How does a small protein grip a helical surface that mixes greasy side chains with charged ones? The site on this target, a bacterial phasin protein, holds phenylalanines, methionines and small residues alongside lysine, arginine and aspartate. A binder has to cover the nonpolar parts without leaving a buried charge unpaired.

Target sequence: METAKLAKQTLAFQKTMFDNSYNAMLMVQDQSEKVLNSYLDQLPWVTEESKSSLKSSIDMAKQARDDFKKAVEDGFAKFEELIEEK

Starting design, a 94-residue minibinder: SDDDVDEVVEESIAAVLDELSSLVDEFNAAVAESNEPLSSRERAVLFFYSFFRPPARRGGGGLAAKSPLLFLLLALRFALIYMIDERRRRIRRR

This is the structural model for those sequences.
């Protein structure tokens, strides 16, 4: 069953590439958030209300990022299940 | 060369974005037919599609030709196909 073996190898590669790419995205977003917060802390006209609103938007984006990862993982798991039944 | 690899990655990104656009249309049709609201995971996938999709084509100097973007788009493609299939299965059960 060389086709099933190739499918498993291809899926493993795609999972690894996705994990690496997702983690790179997390690192960039985390660093960008730190830089933005540091910059805004230096601006005296930026209100605490504005900073709180920005934090809420960032938290919503982080939740969406997590849900995206879970949707991808559900797809990988389903495909893995189909390969293993053969 | 690095220039050849970057060009291949950029062409691959464009091709995947075109395919993603068709998949989003297909998914939206499945949502309309199933007449069920979007789940949080479905909303997240669509949010990331719109986030990665360039709104307008400008000069080529602004394009981020990065392999991580390509693999995120390929994963997005996989998630969309699964979501379409899931929605179609719900339609058949009714």
């Amino acid at each position: 069953m060389e086709t099933a073996k190739l499918a498993k190898q291809t899926l493993a590669f795609q999972k690894t590439m996705f994990d690496n790419s997702y983690n790179a995205m997390l690192m960039v977003q985390d660093q960008s958030e730190k830089v933005l917060n540091s910059y805004l802390d230096q601006l005296p006209w930026v209100t605490e209300e504005s900073k709180s609103s920005l934090k809420s938007s960032i938290d919503m984006a982080k939740q969406a990022r997590d849900d995206f990862k879970k949707a991808v993982e559900d797809g990988f798991a389903k495909f893995e299940e189909l390969i293993e039944e053969k | 060369s690095d220039d050849d690899v970057d060009e291949v990655v950029e062409e691959s990104i464009a091709a995947v974005l075109d395919e993603l656009s068709s998949l989003v249309d297909e998914f939206n049709a499945a949502v309309a037919e199933s007449n069920e609201p979007l789940s949080s995971r479905e909303r997240a996938v669509l949010f990331f599609y719109s986030f990665f999709r360039p709104p307008a084509r400008r000069g080529g100097g602004g394009l981020a030709a990065k392999s991580p973007l390509l693999f995120l788009l390929l994963a997005l493609r996989f998630a969309l196909i699964y979501m379409i299939d899931e929605r179609r299965r719900r339609i058949r059960r009714r």

Every structure and binding effect here is computed, so however plausible it looks, it is a prediction and not a measurement. Each round alters the best design so far and is compared with it.

## Round 1: position 78

What happens when p.Phe78Ala removes a ring in the binder's third helix that rests on target Gly75, Phe76 and Phe79? The variant is inferior by the score and is dropped. The prediction cannot place it reliably, probably because a methyl group cannot cover the aromatic patch as the ring does.

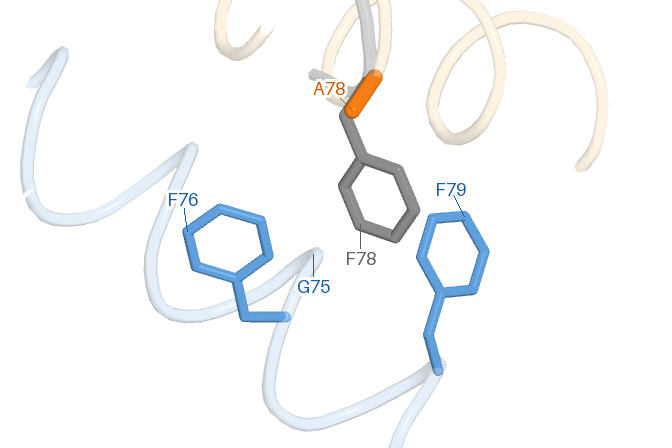
Close-up of p.Phe78Ala by target Gly75, Phe76 and Phe79, with the old side chain gray, the new one orange and target residues blue. These views use one predicted model apiece and draw its polar contacts as dashes; a bond that most other predictions lack is treated as absent in the text.

## Round 2: positions 40 and 68

Binder Ser40, in the second helix, grazes target Asp67, while binder Pro68, in the third, lies against target Ser21. How do p.Ser40Tyr and p.Pro68Gln fare together? They come out behind in the prediction and are discarded. No dependable binding arrangement emerges; added bulk or the loss of proline's rigidity could be responsible.

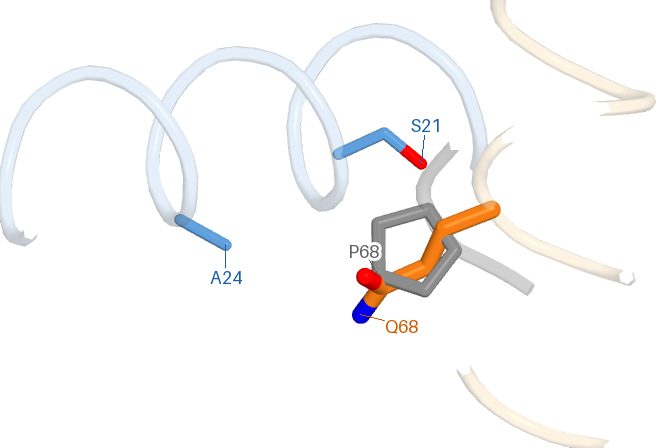
p.Pro68Gln beside target Ser21 and Ala24.

## Round 3: positions 28 and 72

What about p.Asn28Glu, at a first-helix position with no lasting target contact, plus p.Leu72Phe, replacing a third-helix leucine that meets target Phe18, Ser21, Tyr22 and Met25? The score is about level, so the starting design stays. Glu28 also makes no lasting contact. Phe72 keeps the leucine's partners and adds target Phe68, but binder Pro68 loses target Ser21, so gain and loss may cancel.

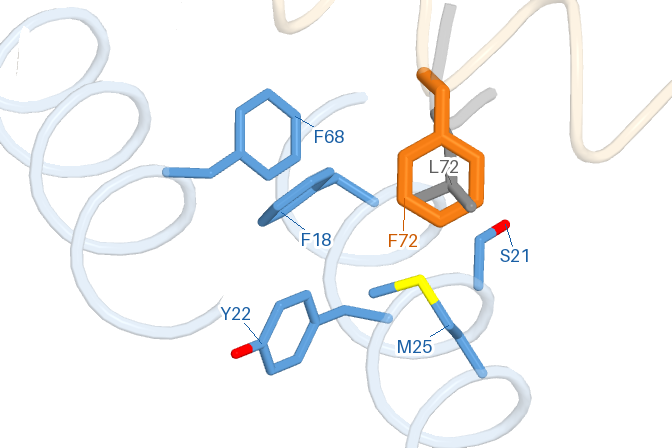
p.Leu72Phe among target Phe18, Ser21, Tyr22, Met25 and Phe68.

## Round 4: positions 68 and 79

Binder Pro68 touches target Ser21, and binder Ala79, further along the third helix, sits against target Ala71 and Val72. What follows from p.Pro68Ile with p.Ala79Leu? By the score the pair is inferior, and it is set aside. Its placement is uncertain. Leucine may crowd a snug spot, though the proline change could equally be the cause.

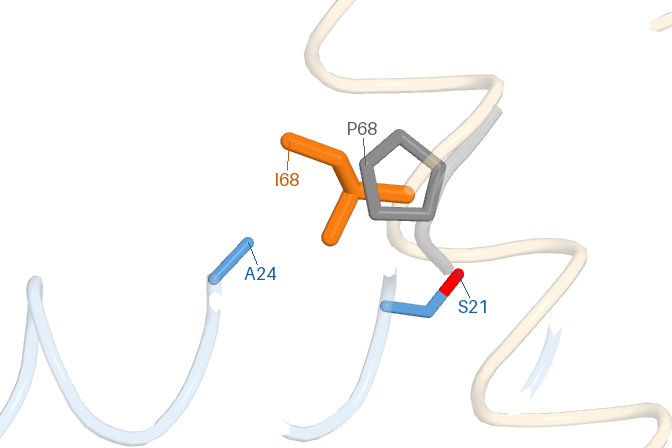
p.Pro68Ile near target Ser21 and Ala24, with the variant laid onto the earlier design's pose.

## Round 5: position 44

What does p.Ala44Leu do where the binder's second helix meets target Ala64, Asp67 and Phe68? It comes out far behind in the prediction and goes no further. No convincing complex is modelled. Alanine probably lets the helices approach closely, and leucine would wedge them apart.

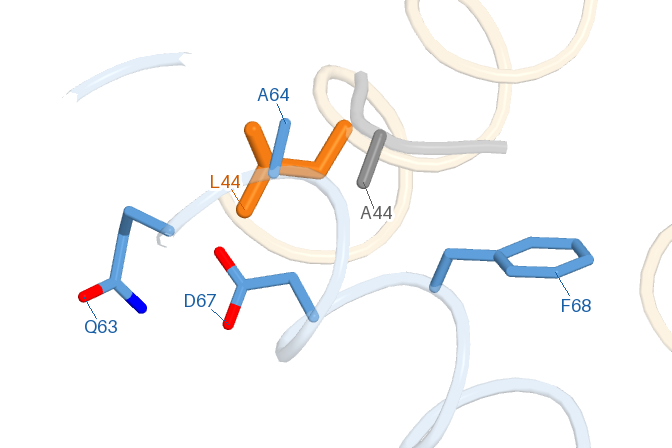
p.Ala44Leu overlaid on the earlier design's pose, by target Gln63, Ala64, Asp67 and Phe68.

## Round 6: positions 76 and 82

In the binder's third helix, Leu76 contacts target Phe68, and Tyr82 covers target Gly75 and Lys78. How does p.Leu76Phe with p.Tyr82Gln compare? This variant is inferior by the score and is not kept. Its position on the target is unresolved. The new ring might crowd target Phe68, or glutamine might cover less than tyrosine.

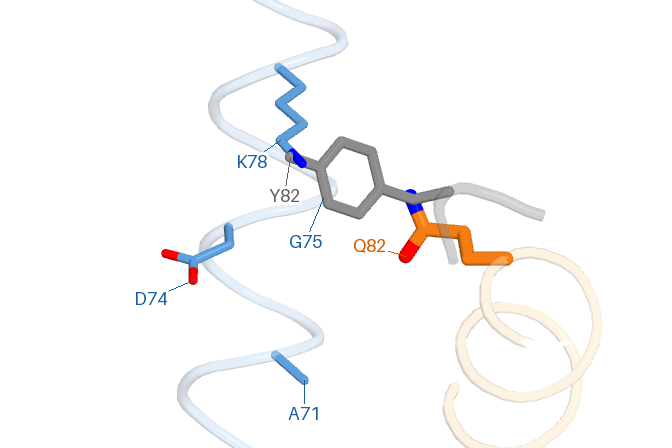
p.Tyr82Gln near target Ala71, Asp74, Gly75 and Lys78.

## Round 7: positions 41 and 47

Binder Arg41 lies along target Lys70 and Ala71 and forms a salt bridge with target Asp74; binder Phe47, also in the second helix, touches target Ala64. What comes of p.Arg41Tyr and p.Phe47Trp? The prediction puts them behind, leaving the starting design in place. The variant has no trustworthy docking. Tyrosine cannot supply the positive charge, a plausible cost, although the bulkier tryptophan may contribute.

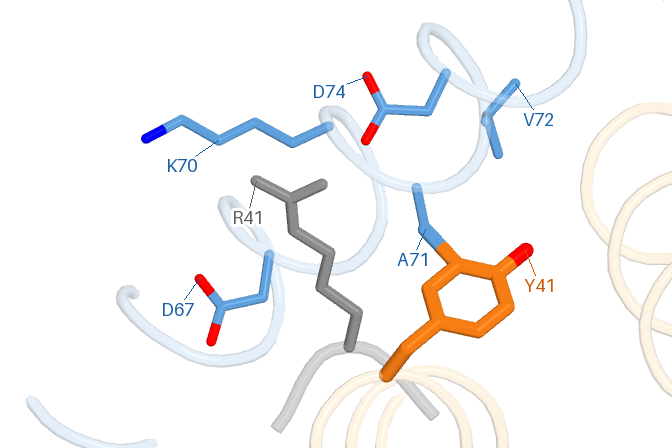
p.Arg41Tyr by target Asp67, Lys70, Ala71, Val72 and Asp74.

## Round 8: position 76

What if p.Leu76Ile changes only the branching of the binder side chain against target Phe68? The result is superior by the score and becomes the best design so far. Ile76 keeps that contact. Binder Arg41 trades target Ala71 for Asp67 and lies near the like charge of Lys70, while binder Tyr82 gains target Asp74. The new shape may seat the helices better, though the contacts give no clear explanation.

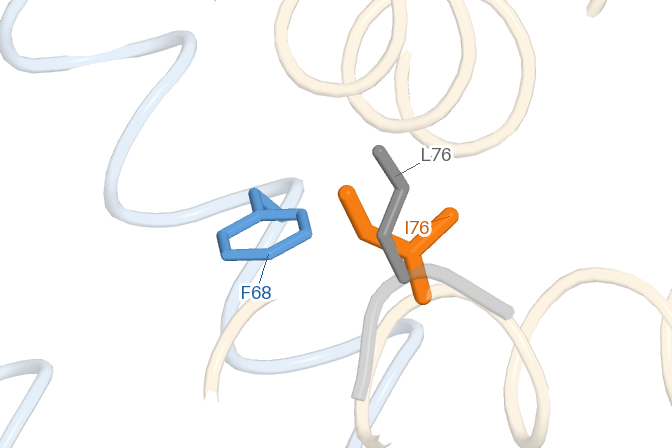
p.Leu76Ile against target Phe68.

## Round 9: positions 52 and 71

Binder Phe52, in the second helix, brushes target Met25, and binder Phe71, in the third, leans on target Phe13 and Met17. Where do p.Phe52Tyr and p.Phe71Val leave the design? Far behind in the prediction, so neither is kept. Tyr52 still only skims Met25. Val71 touches Met17 and Ser21 but misses Phe13, making the lost aromatic contact the likelier, though untested, cause.

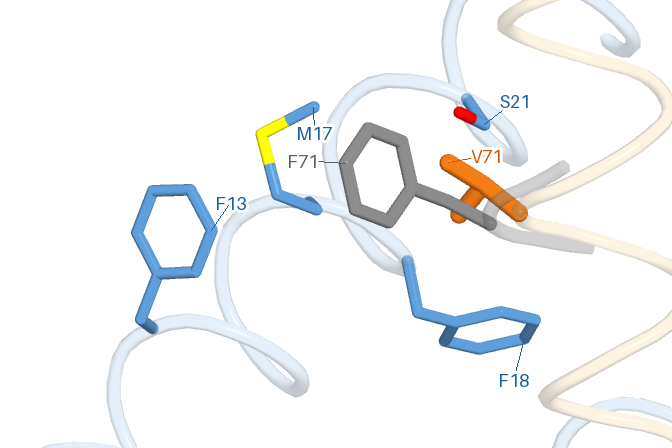
p.Phe71Val with target Phe13, Met17, Phe18 and Ser21.

## Round 10: position 75

Binder Ala75, in the third helix, faces target Phe18 and Val72. What is the effect of p.Ala75Tyr? It is far inferior by the score and is abandoned. The model finds no reliable fit, presumably because the target's own side chains already fill the space a ring would need.

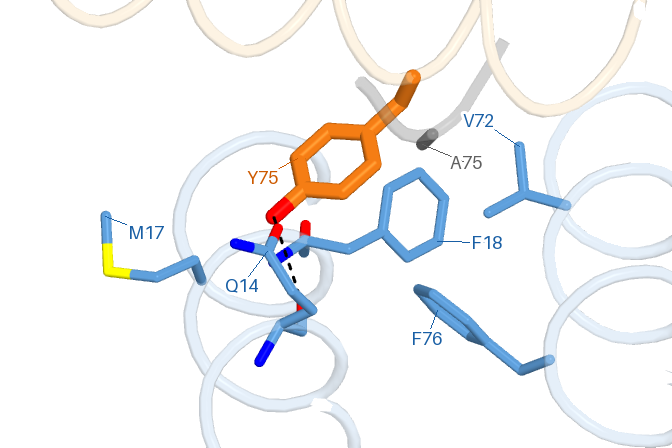
p.Ala75Tyr amid target Gln14, Met17, Phe18, Val72 and Phe76.

## Round 11: positions 68 and 82

Binder Pro68 now only grazes target Ser21, and binder Tyr82 spans target Asp74, Gly75 and Lys78. How do p.Pro68Tyr and p.Tyr82Gln perform? The pair comes out far behind in the prediction and is rejected. Where it would sit is unclear. Proline may help shape the third helix, but each replacement for it has come with a second substitution, as has Gln82.

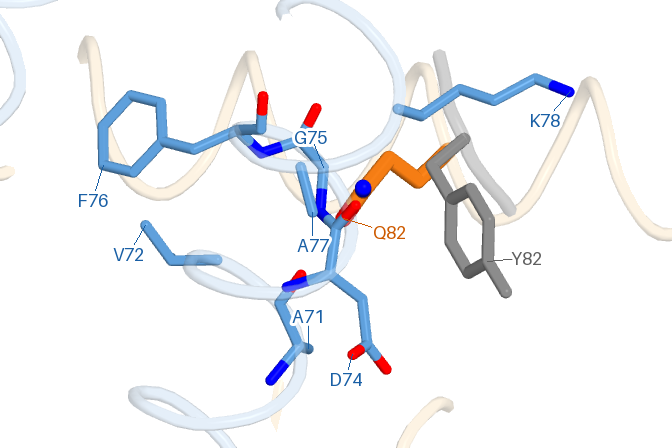
p.Tyr82Gln laid onto the earlier design's pose, with target residues including Asp74, Gly75 and Lys78.

## Round 12: positions 41 and 72

What happens with p.Arg41Ala and p.Leu72Ile? The binder's arginine touches target Asp67 and Lys70 and pairs with Asp74, while its leucine contacts target Phe18 and Ser21. By the score the variant is far inferior, and the round 8 design stands. No well-defined complex is predicted. Alanine gives up both the charge and the long packing surface, a likely cost, but this round cannot separate the substitutions.

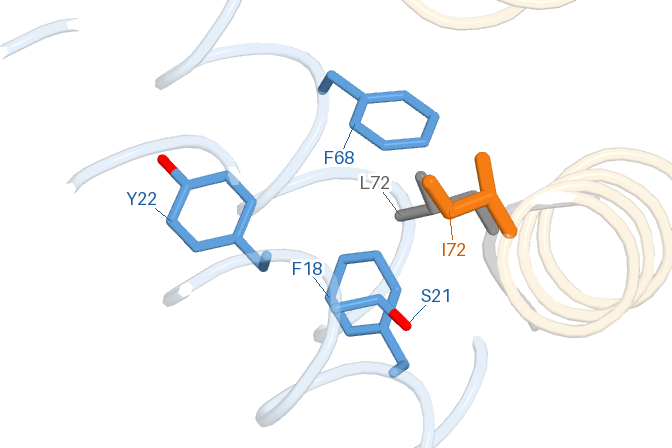
p.Leu72Ile by target Phe18, Ser21, Tyr22 and Phe68.

## Round 13: positions 48 and 74

Binder Phe48, in the second helix, nestles among target Met25, Ala64, Arg65 and Phe68; binder Leu74, in the third, has no consistent contact. What do p.Phe48Tyr and p.Leu74Ile bring? They come out ahead in the prediction, and both carry forward. Tyr48 keeps Met25, Arg65 and Phe68 but loses Ala64, and Ile74 just reaches target Gln14. A hydroxyl may suit the polar surroundings of Arg65, but neither substitution can be credited alone.

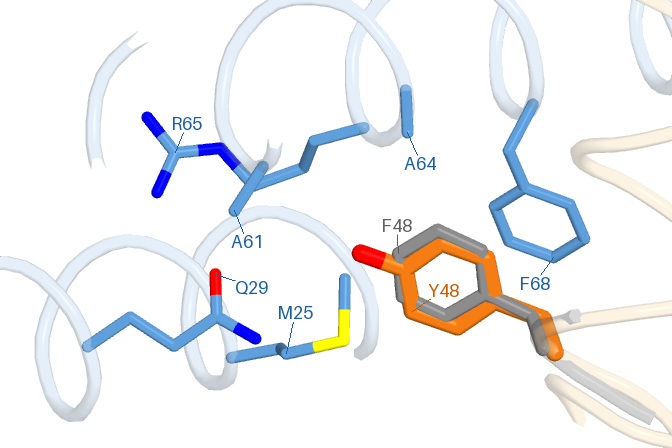
p.Phe48Tyr among target Met25, Gln29, Ala61, Ala64, Arg65 and Phe68.

## Round 14: positions 72 and 76

Binder Leu72 rests on target Phe18 and Ser21, and binder Ile76 on target Phe68. How does p.Leu72Tyr fare alongside p.Ile76Leu? The combination is inferior by the score and is left out. Tyr72 adds target Met25 and Phe68 and hydrogen-bonds to the backbone of Ser21 and Tyr22, while Leu76 retains Phe68. However, binder Tyr48 loses target Met25, and binder Phe78 loses target Gln14. Those losses, or the reversal of round 8, may outweigh the new bonds.

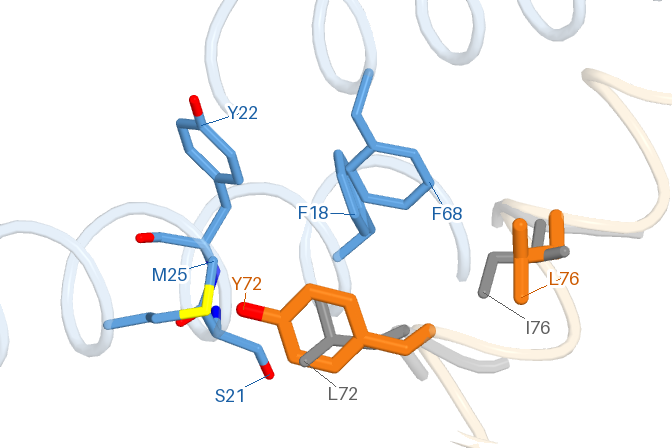
p.Leu72Tyr and p.Ile76Leu with target Phe18, Ser21, Tyr22, Met25 and Phe68.

## Round 15: position 72

What does p.Leu72Ile do alone, at the binder's contact with target Phe18 and Ser21? The prediction is essentially tied, so leucine stays. Ile72 touches only Ser21, while binder Ala75 picks up target Phe76, perhaps compensating. This tolerance points to p.Arg41Ala as the main cost in round 12, although the surrounding design has since changed.

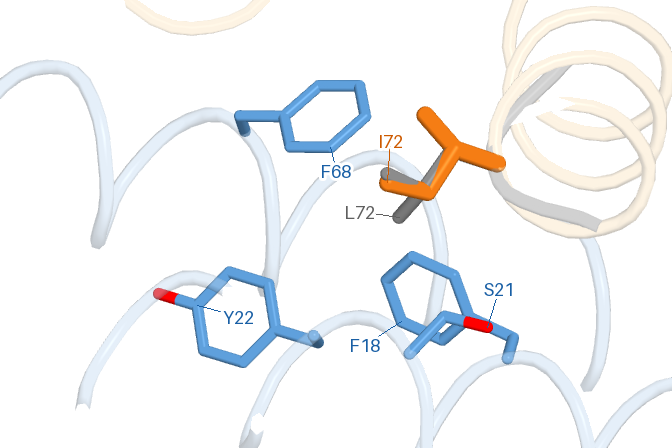
p.Leu72Ile near target Phe18, Ser21, Tyr22 and Phe68.

## Round 16: positions 75 and 82

Binder Ala75 meets target Phe18 and Val72, and binder Tyr82 lies over target Asp74, Gly75 and Lys78. What results from p.Ala75Gly with p.Tyr82Asn? The variant is superior by the score, and both are adopted. Binder Gly75 lightly touches target Phe18, Val72 and Phe76; Asn82 keeps target Gly75 and Lys78. Binder Leu72 gains target Tyr22, and binder Arg89 nears the like charge of target Lys78. Smaller residues may let the helix settle closer, though their separate effects are unknown.

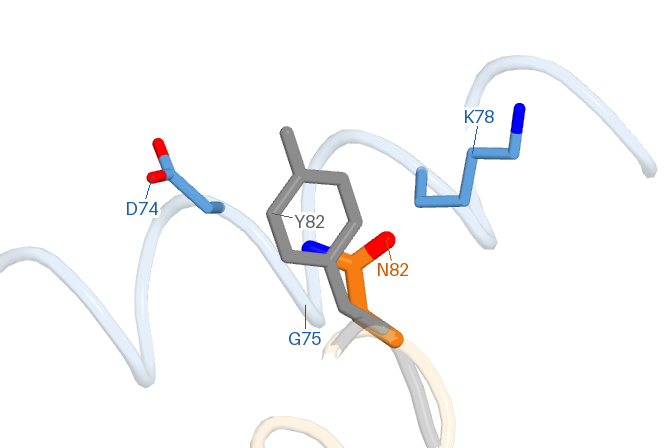
p.Tyr82Asn beside target Asp74, Gly75 and Lys78.

## What the target wants

The round 16 design is best overall, far ahead of the start and with a confidently predicted interface. It carries p.Phe48Tyr, p.Leu74Ile, p.Ala75Gly, p.Leu76Ile and p.Tyr82Asn.

Final sequence: SDDDVDEVVEESIAAVLDELSSLVDEFNAAVAESNEPLSSRERAVLFYYSFFRPPARRGGGGLAAKSPLLFLLIGIRFALINMIDERRRRIRRR

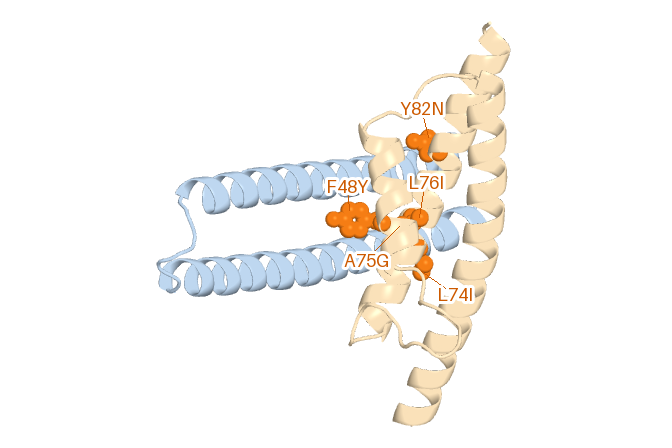
The whole final complex, with the target pale blue, the binder pale orange and side chains that differ from the start as orange spheres.

The predictions favor nonpolar packing from the binder's second and third helices: Phe78 on the target's Phe76 and Phe79 patch, Ile76 against target Phe68, and probably an aromatic ring at 71 for target Phe13 and Met17. They also favor Arg41, which pairs with target Asp74. Tyr48 with Ile74, and Gly75 with Asn82, are supported only as pairs. Binder position 72 tolerates leucine, isoleucine and apparently phenylalanine.

Binder positions 44 and 75, and possibly 79, call for small residues, and Pro68 is safest left alone. The changes the predictions disfavor most clearly are adding bulk at 44 or 75 and stripping the ring from 78; giving up the arginine at 41 also appears costly.